# Shaping a minibinder against a Kineosporia oxidoreductase

Target sequence: MAESSTAPASEIADNLQTIEGFRAGRDGLGGFFPRSALLLLTTTGARSGQERTWPVVRFVIDGRLSVVGSAAGRDQHPAWYHNLLVNPQVVVEQWVDDVYESFSAVATVAAPQERDALWAEVIRQNPNFAGYPAMTTRTLPIVFLNRL

Starting binder, 94 residues: SFKSLKEEVEELVKETKEDLAEMRFMLRAGIASEEEKKEMKVMLAAIKERLRNKGATVFEEILESGDPEAKEELKKMLAALVELFSQIEELEKQ

The predicted pose of the binder on its target:
């Protein structure tokens, strides 16, 4: 097997197709995105009350399931972050050790001192995050997803 | 000056292409020792991890972008990372 996947980039950004593939147990793009590297985060809209599901990079920081509101260093927080500030109960879907899980969680934002202490661990797990603080004046949040 | 996500992806792509070209040359020219081949496998695994991490960031940006032109540019960046990942997997089979 030596071929590139057919036009995979044009299909990656289809949120619905990505969510459907994740739930069916497929790794994305021939294993480029193993299903364990992401989680699905379902938030309730801060204004609309509508649920929306986001594929988000999965972190485990000090044994705690986490997501990071990096938005690639943009000045605006990602929309899911705004949603969970208002509606902190979320639904998490993940694959761990080939086992699919779906559970309710309470999102808690790391306090400033805790976030600063843990940022080195974020960088250790994904060195690409090292440059993001310099791209913006906002503090990039670490959010813990505490299983109910 | 700020290093944009685009600049970071372009830099990673360039560095990866250079590393792969060097490894392919050493393997095809027959000048890689068995120890160097083992070290190449470790390096390839590390490069794959960097590509995945950067790709996950690009993917999150695609999902959050409301601008079709920005989204299309991000998709091209992701396609480049995926292509290099595939090339590494082919090299690992050799």
């Amino acid at each position: 097997m030596a071929e590139s996947s057919t036009a995979p980039a044009s299909e990656i950004a289809d949120n619905l197709q990505t969510i459907e593939g994740f739930r069916a147990g497929r790794d994305g793009l021939g294993g480029f995105f193993p299903r364990s590297a992401l989680l699905l985060l379902t938030t309730t809209g801060a204004r609309s009350g509508q649920e929306r599901t986001w594929p988000v990079v999965r972190f485990v920081i000090d044994g705690r399931l986490s997501v990071v509101g990096s938005a690639a260093g943009r000045d605006q927080h990602p929309a899911w972050y705004h949603n969970l500030l208002v509606n902190p109960q979320v639904v998490v879907e993940q694959w761990v050790d080939d086992v699919y899980e779906s559970f309710s969680a309470v999102a808690t934002v790391a306090a400033p001192q805790e976030r600063d202490a843990l940022w080195a661990e974020v960088i250790r797990q994904n060195p690409n995050f090292a440059g993001y603080p310099a791209m913006t004046t906002r503090t990039l949040p670490i959010v813990f997803l505490n299983r109910l | 000056s700020f290093k944009s996500l685009k600049e970071e992806v372009e830099e990673l792509v360039k560095e990866t292409k250079e590393d792969l070209a060097e490894m392919r040359f050493m393997l095809r020219a027959g000048i890689a020792s068995e120890e160097e081949k083992k070290e190449m496998k470790v390096m390839l695994a590390a490069i794959k991890e960097r590509l995945r991490n950067k790709g996950a960031t690009v993917f999150e940006e695609i999902l959050e972008s409301g601008d079709p032109e920005a989204k299309e540019e991000l998709k091209k960046m992701l396609a480049a990372l995926v292509e290099l990942f595939s090339q590494i997997e082919e090299l690992e089979k050799q």

The target is a deazaflavin-dependent oxidoreductase of the nitroreductase family from Kineosporia, or possibly one domain of it. The site includes an aromatic loop carrying Phe32 and Phe33, a strand around Pro55 and Val57, a loop bearing Ala72 and Arg74, and a helix with Asn128, Tyr132 and Met135. The binder starts with most of its contacts on helix 2, while helices 1 and 3 touch the flanks. The structures and effects described here are all computed, and no binding has been measured.

## The aromatic loop and the interface margins

Step 1. If we introduce R52L, the prediction is looser binding. In helix 2 of the binder, Arg52 hydrogen bonds to the backbone of target Gly31 and Phe32 and rests against Phe32 and Pro34. Leucine's side chain cannot form hydrogen bonds, which may explain the loss, although the variant cannot be placed reliably on the target. Arg52 stays.

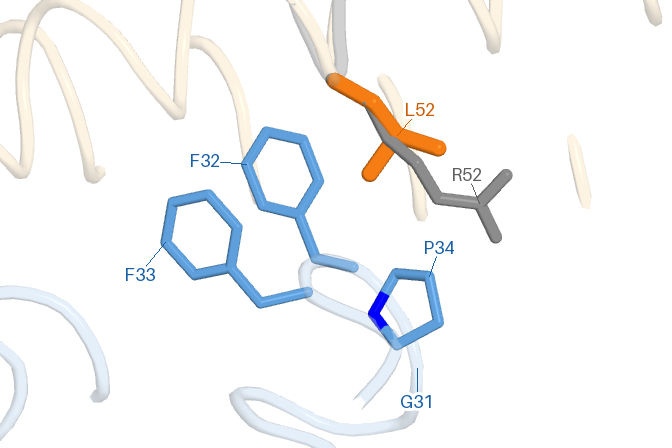
R52L, overlaid on the earlier design's pose beside target Gly31, Phe32, Phe33 and Pro34, with the old side chain gray, the new one orange and target residues blue. Here and below, any dashes link polar atoms that lie close in one sampled model; the text follows the consensus of the predictions, so the two can differ.

Step 2. Grafting E8Q onto the best design so far leaves its predicted grip about the same. Binder Glu8, in helix 1, has no consistent partner, and glutamine only grazes target Tyr132 and Met135. Binder Arg52 also loses its packing against target Phe32. The charge at position 8 seems to matter little, and the change is not kept.

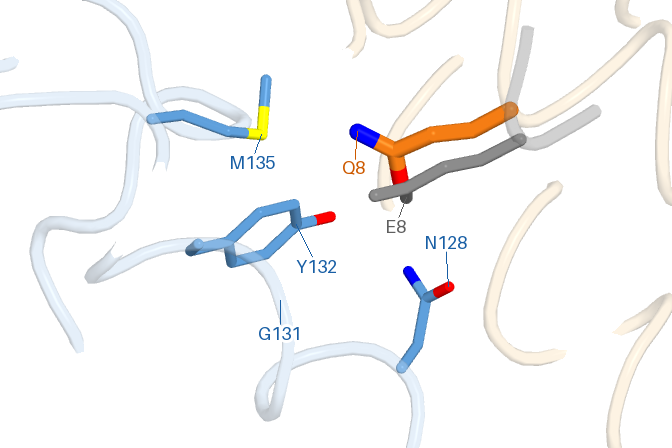
E8Q near target Asn128, Tyr132 and Met135.

Step 3. For the A79E variant, the computed strength of binding holds roughly steady. Neither alanine nor glutamate at this helix 3 position makes lasting contact with the target, so the added charge probably has little to act on. The starting design remains the best so far.

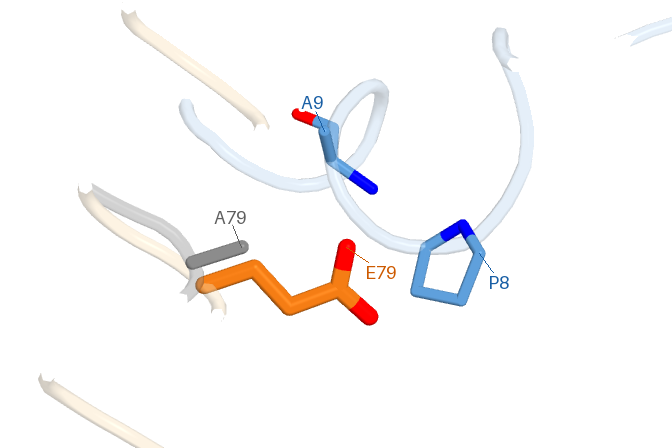
A79E with target Pro8 and Ala9.

Step 4. Taken as a whole, V9H/K54A/S65V is predicted to bind more tightly than the best design so far. Binder Lys54, in helix 2, lies against target Asn128 and hydrogen bonds to it, whereas alanine hardly reaches it. Binder positions 9, in helix 1, and 65, in a loop, have no regular target contact before or after.

Elsewhere, binder Leu5 now meets target Ala72 and Met135, and binder Glu60 meets target Val56, while binder Arg52 and Val82 let go of target Gly31 and Leu29, respectively. A small reseating of the binder may outweigh the lost contacts, but no single change can take the credit. All three carry forward.

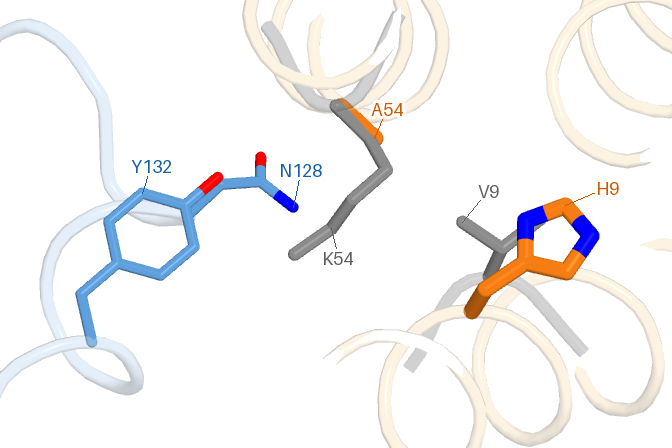
K54A and V9H with target Asn128 and Tyr132.

## The end of helix 2 and the face of helix 3

Step 5. Bearing E61W/L63S, the binder is expected to bind less strongly. Binder Glu61 touches target Ala72 and forms a salt bridge with Arg74, while binder Leu63 lies against target Asn15 and Pro55. The variant has no dependable pose. Tryptophan trades charge for bulk and serine removes nonpolar surface, so either could be responsible. Both are dropped.

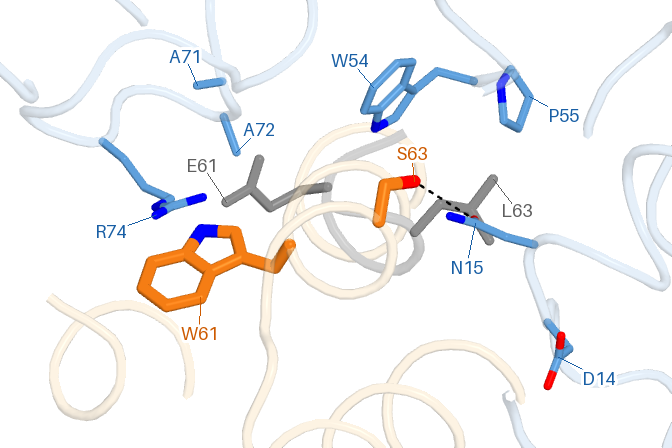
E61W/L63S among target Asn15, Pro55, Ala72 and Arg74.

Step 6. If F85L is engineered into this binder, the target is predicted to find it a far looser partner. Binder Phe85, in helix 3, sits against target Phe32. Leucine is still hydrophobic, but it is smaller and lacks a flat ring. Its contacts cannot be assigned with confidence, yet so large a loss from one change suggests that the aromatic pairing anchors this side of the interface. Phe85 stays.

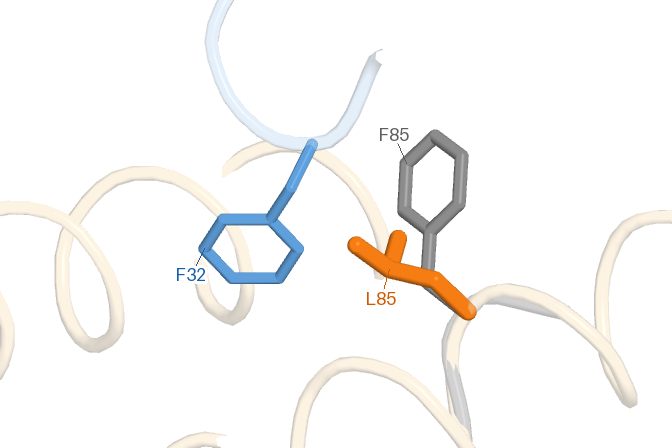
F85L beside target Phe32.

Step 7. If we introduce E61G/K75Y, modelled binding weakens. Glycine removes the binder side chain that pairs with target Arg74 and generally makes a helix less stable. Tyrosine replaces binder Lys75, a helix 3 residue that only brushes target Ala9. With two changes and an uncertain placement, the cause remains open, and neither is kept.

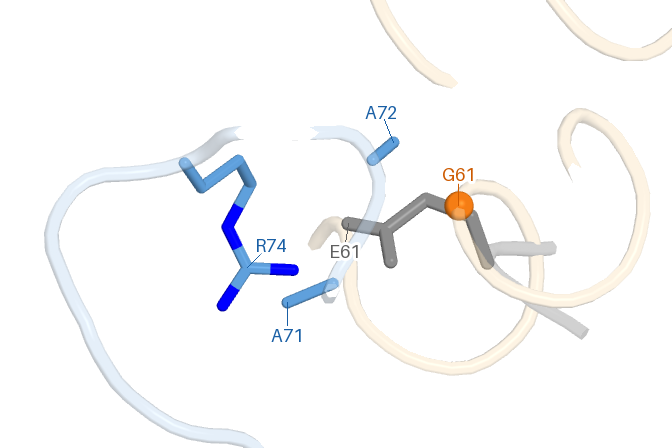
E61G with target Ala71, Ala72 and Arg74.

Step 8. Grafting R50L/E64V/K75M onto the best design so far loosens its predicted grip. Binder Arg50 and Lys75 merely skim target Asn128 and Ala9, respectively. Binder Glu64 does much more, contacting target Trp54 and Pro78, forming a salt bridge with Arg74 and hydrogen bonding to the Ala79 backbone. Valine can supply neither polar interaction, making it a plausible cause, but it is not tested alone and the variant settles into no clear pose. The set is discarded.

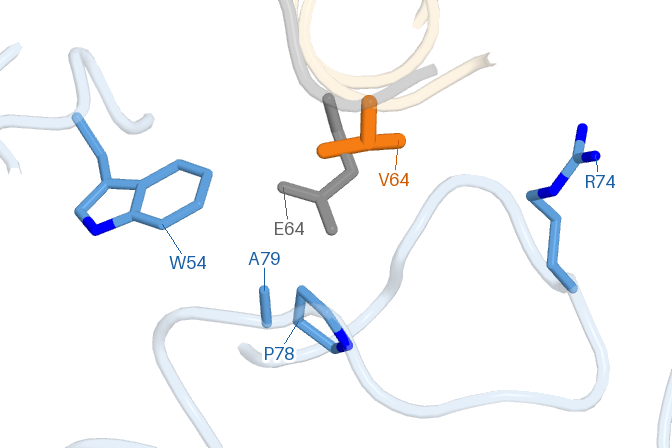
E64V among target Trp54, Arg74, Pro78 and Ala79.

## The target strand and its neighbours

Step 9. For the L63F variant, the predicted strength of binding grows. Near the end of binder helix 2, phenylalanine keeps leucine's contacts with target Asn15 and Pro55 and adds Thr18. The larger ring probably covers this patch more fully, which also fits the loss seen when serine is among the changes in step 5. Phe63 carries forward.

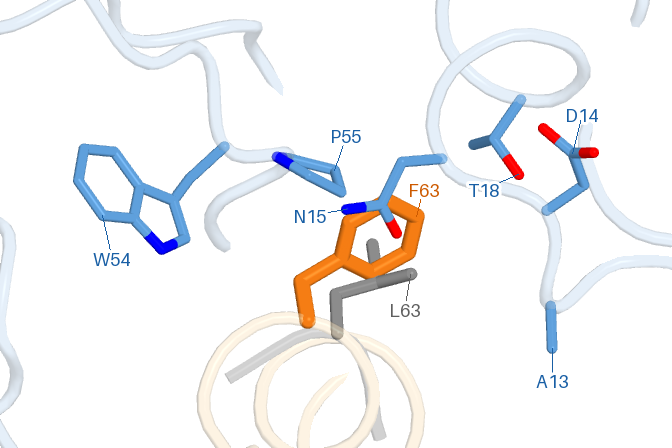
L63F with target Asn15, Thr18 and Pro55.

Step 10. Taken alone, E60Q is expected to bind the target more tightly than the best design so far. Both side chains rest on target Val56 and hydrogen bond to the Val57 backbone. A neutral amide may suit this spot because it costs less to bury than a carboxylate and can donate hydrogen bonds as well as accept them.

Nearby, binder Glu64 exchanges target Pro78 and Ala79 for packing and a hydrogen bond with Trp80. Binder Val65 gains target Arg74, and binder Thr57 loses target Ala72. Gln60 is kept.

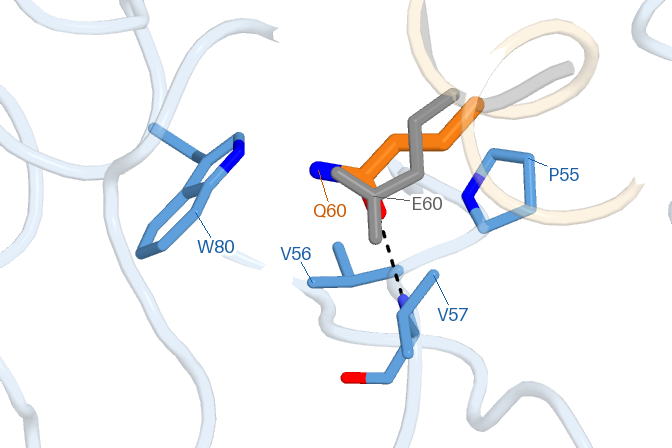
E60Q beside target Pro55, Val56, Val57 and Trp80.

Step 11. Bearing Q60E/E61K/E64L, the binder is predicted to bind much less strongly. Binder position 60 keeps its bond to the target strand but regains the charge just removed. Binder Lys61 still touches target Ala72 and Arg74, now setting one positive charge beside another. Binder Leu64 contacts target Trp54, Ala71 and Pro78 but cannot hydrogen bond to Trp80. Neither position retains its salt bridge to target Arg74. These costs may add up, and none of the changes is kept.

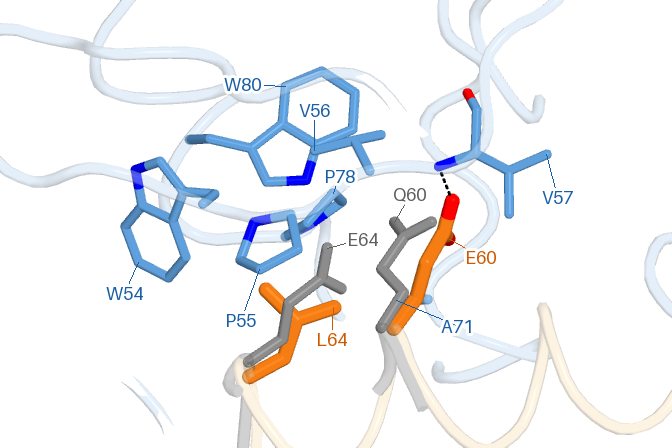
E64L and Q60E with target Trp54, Val56, Val57, Ala71, Pro78 and Trp80.

Step 12. If R52Q/A56L is engineered into helix 2, the target gains a tighter predicted partner. Binder Gln52 loses arginine's contact with target Phe33 but preserves the hydrogen bond to the Phe32 backbone, which the leucine of step 1 cannot offer. Where binder Ala56 reaches only target Phe33, Leu56 also reaches Ala37 and Leu38. Binder Thr57 gains hydrogen bonds to target Asn128 and Tyr132. Fuller hydrophobic packing is a reasonable explanation, though the two changes cannot be separated. Both carry forward.

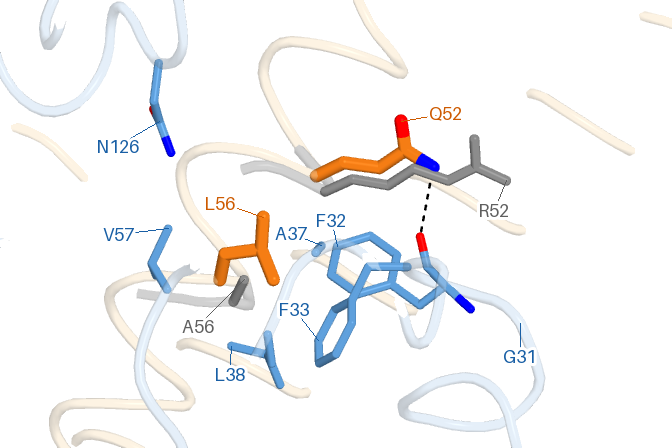
A56L and R52Q with target Phe32, Phe33, Ala37 and Leu38.

## Helix 1 and the surface around target Met135

Step 13. If we introduce S4L, computed binding stays about level. Binder Ser4 scarcely reaches target Met135, whereas leucine settles against it. At the same time, binder Phe2 loses target Ala134, Met135 and Thr136. One hydrophobic contact seems to come at the expense of others, and Ser4 stays.

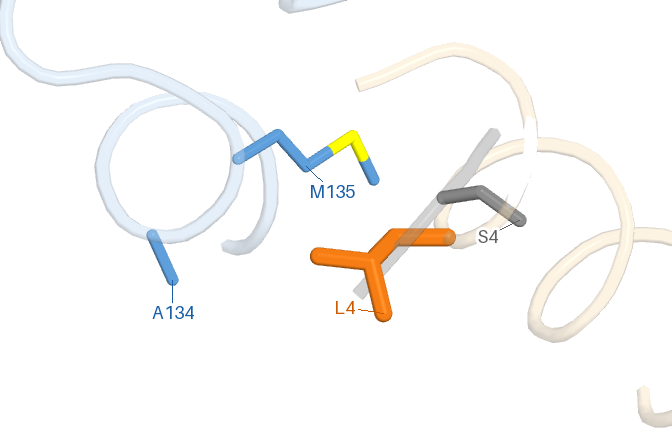
S4L beside target Ala134 and Met135.

Step 14. Grafting F2Y/L56Q/E64P onto the best design so far greatly loosens its modelled grip. Binder Phe2 spans target Ala134 through Thr137, but tyrosine keeps only Ala134. The more polar binder Gln56 holds target Phe33 and Ala37 but loses Leu38. Binder Pro64 keeps target Trp54, loses Trp80 and, lacking a backbone NH, may distort the end of helix 2. Binder Glu61 also stops packing against target Arg74, although binder Gln60 adds packing with target Val57. Any of the three changes could contribute, and all are dropped.

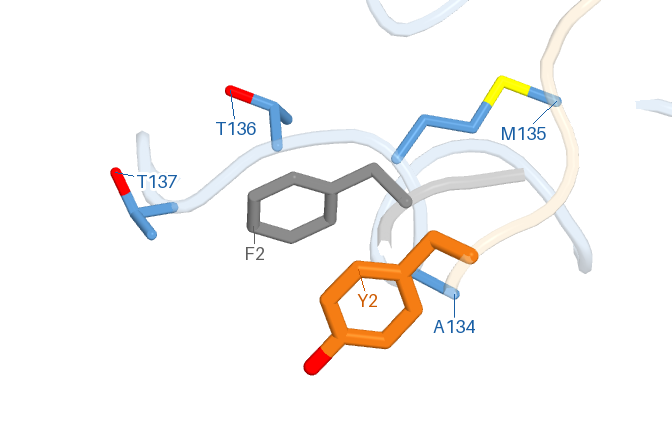
F2Y with target Ala134, Met135, Thr136 and Thr137.

Step 15. For the L5F/E61G/V82A variant, the predicted strength of binding grows. Binder Leu5 at this point touches only target Ala72, while phenylalanine extends to Tyr132 and Met135 as well. Binder Gly61 gives up target Ala71 and the Arg74 salt bridge, just grazing Ala72. Binder Ala82, like valine, contacts target Phe32.

The binder's N-terminal contacts also shift. Its Ser1 forms backbone-to-backbone hydrogen bonds with target Gly73 and Met135, its Ser4 meets target Met135, and its Phe2 leaves target Ala134 through Thr136. Better seating of helix 1 may drive the gain, though no change is isolated. Since E61G also appears in step 7, glycine's effect may depend on its companions, and the Glu61 salt bridge looks dispensable here. All three changes are kept.

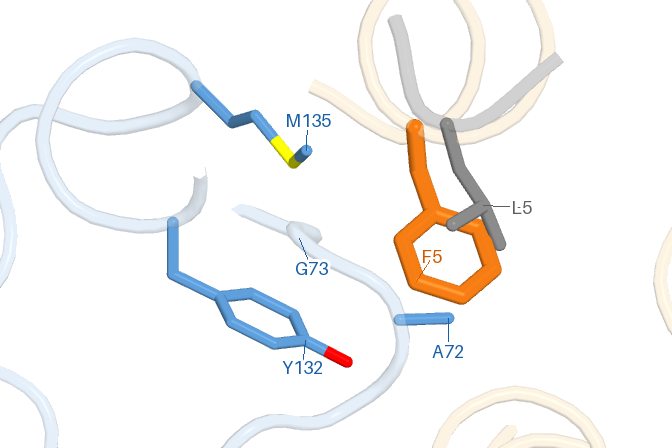
L5F among target Ala72, Gly73, Tyr132 and Met135.

## The whole interface

The best design overall comes from step 15 and carries L5F/V9H/R52Q/K54A/A56L/E60Q/E61G/L63F/S65V/V82A. It is predicted to bind far better than the starting design, with a confidently modelled interface.

Final sequence: SFKSFKEEHEELVKETKEDLAEMRFMLRAGIASEEEKKEMKVMLAAIKERLQNAGLTVFQGIFEVGDPEAKEELKKMLAALAELFSQIEELEKQ

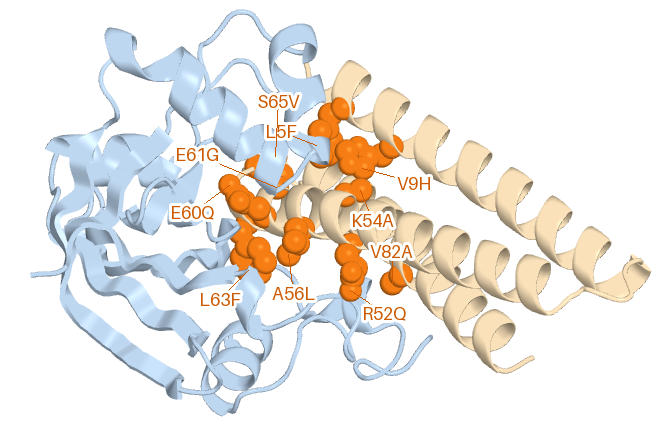
The final complex, with the target pale blue, the binder pale orange and side chains that differ from the start as orange spheres.

The predictions favor large nonpolar side chains on the target's hydrophobic patches. Single changes support phenylalanine at binder position 85, against target Phe32, and at 63, against target Thr18 and Pro55. Binder Leu56, beside target Phe33 and Leu38, and binder Phe5, beside target Tyr132 and Met135, have support only in combination with other changes. Binder Thr57 and Phe59 also sit in the interface but are never varied.

Among the binder's polar positions, the predictions favor neutral glutamine at 60 for the target strand, a hydrogen bond donor at 52 for the target Phe32 backbone, and probably glutamate at 64 for target Trp80. They argue against leucine at binder position 52 or 85. Less certainly, because these changes come in groups, they also disfavor serine at 63, glutamine at 56, lysine or tryptophan at 61, and valine, leucine or proline at 64.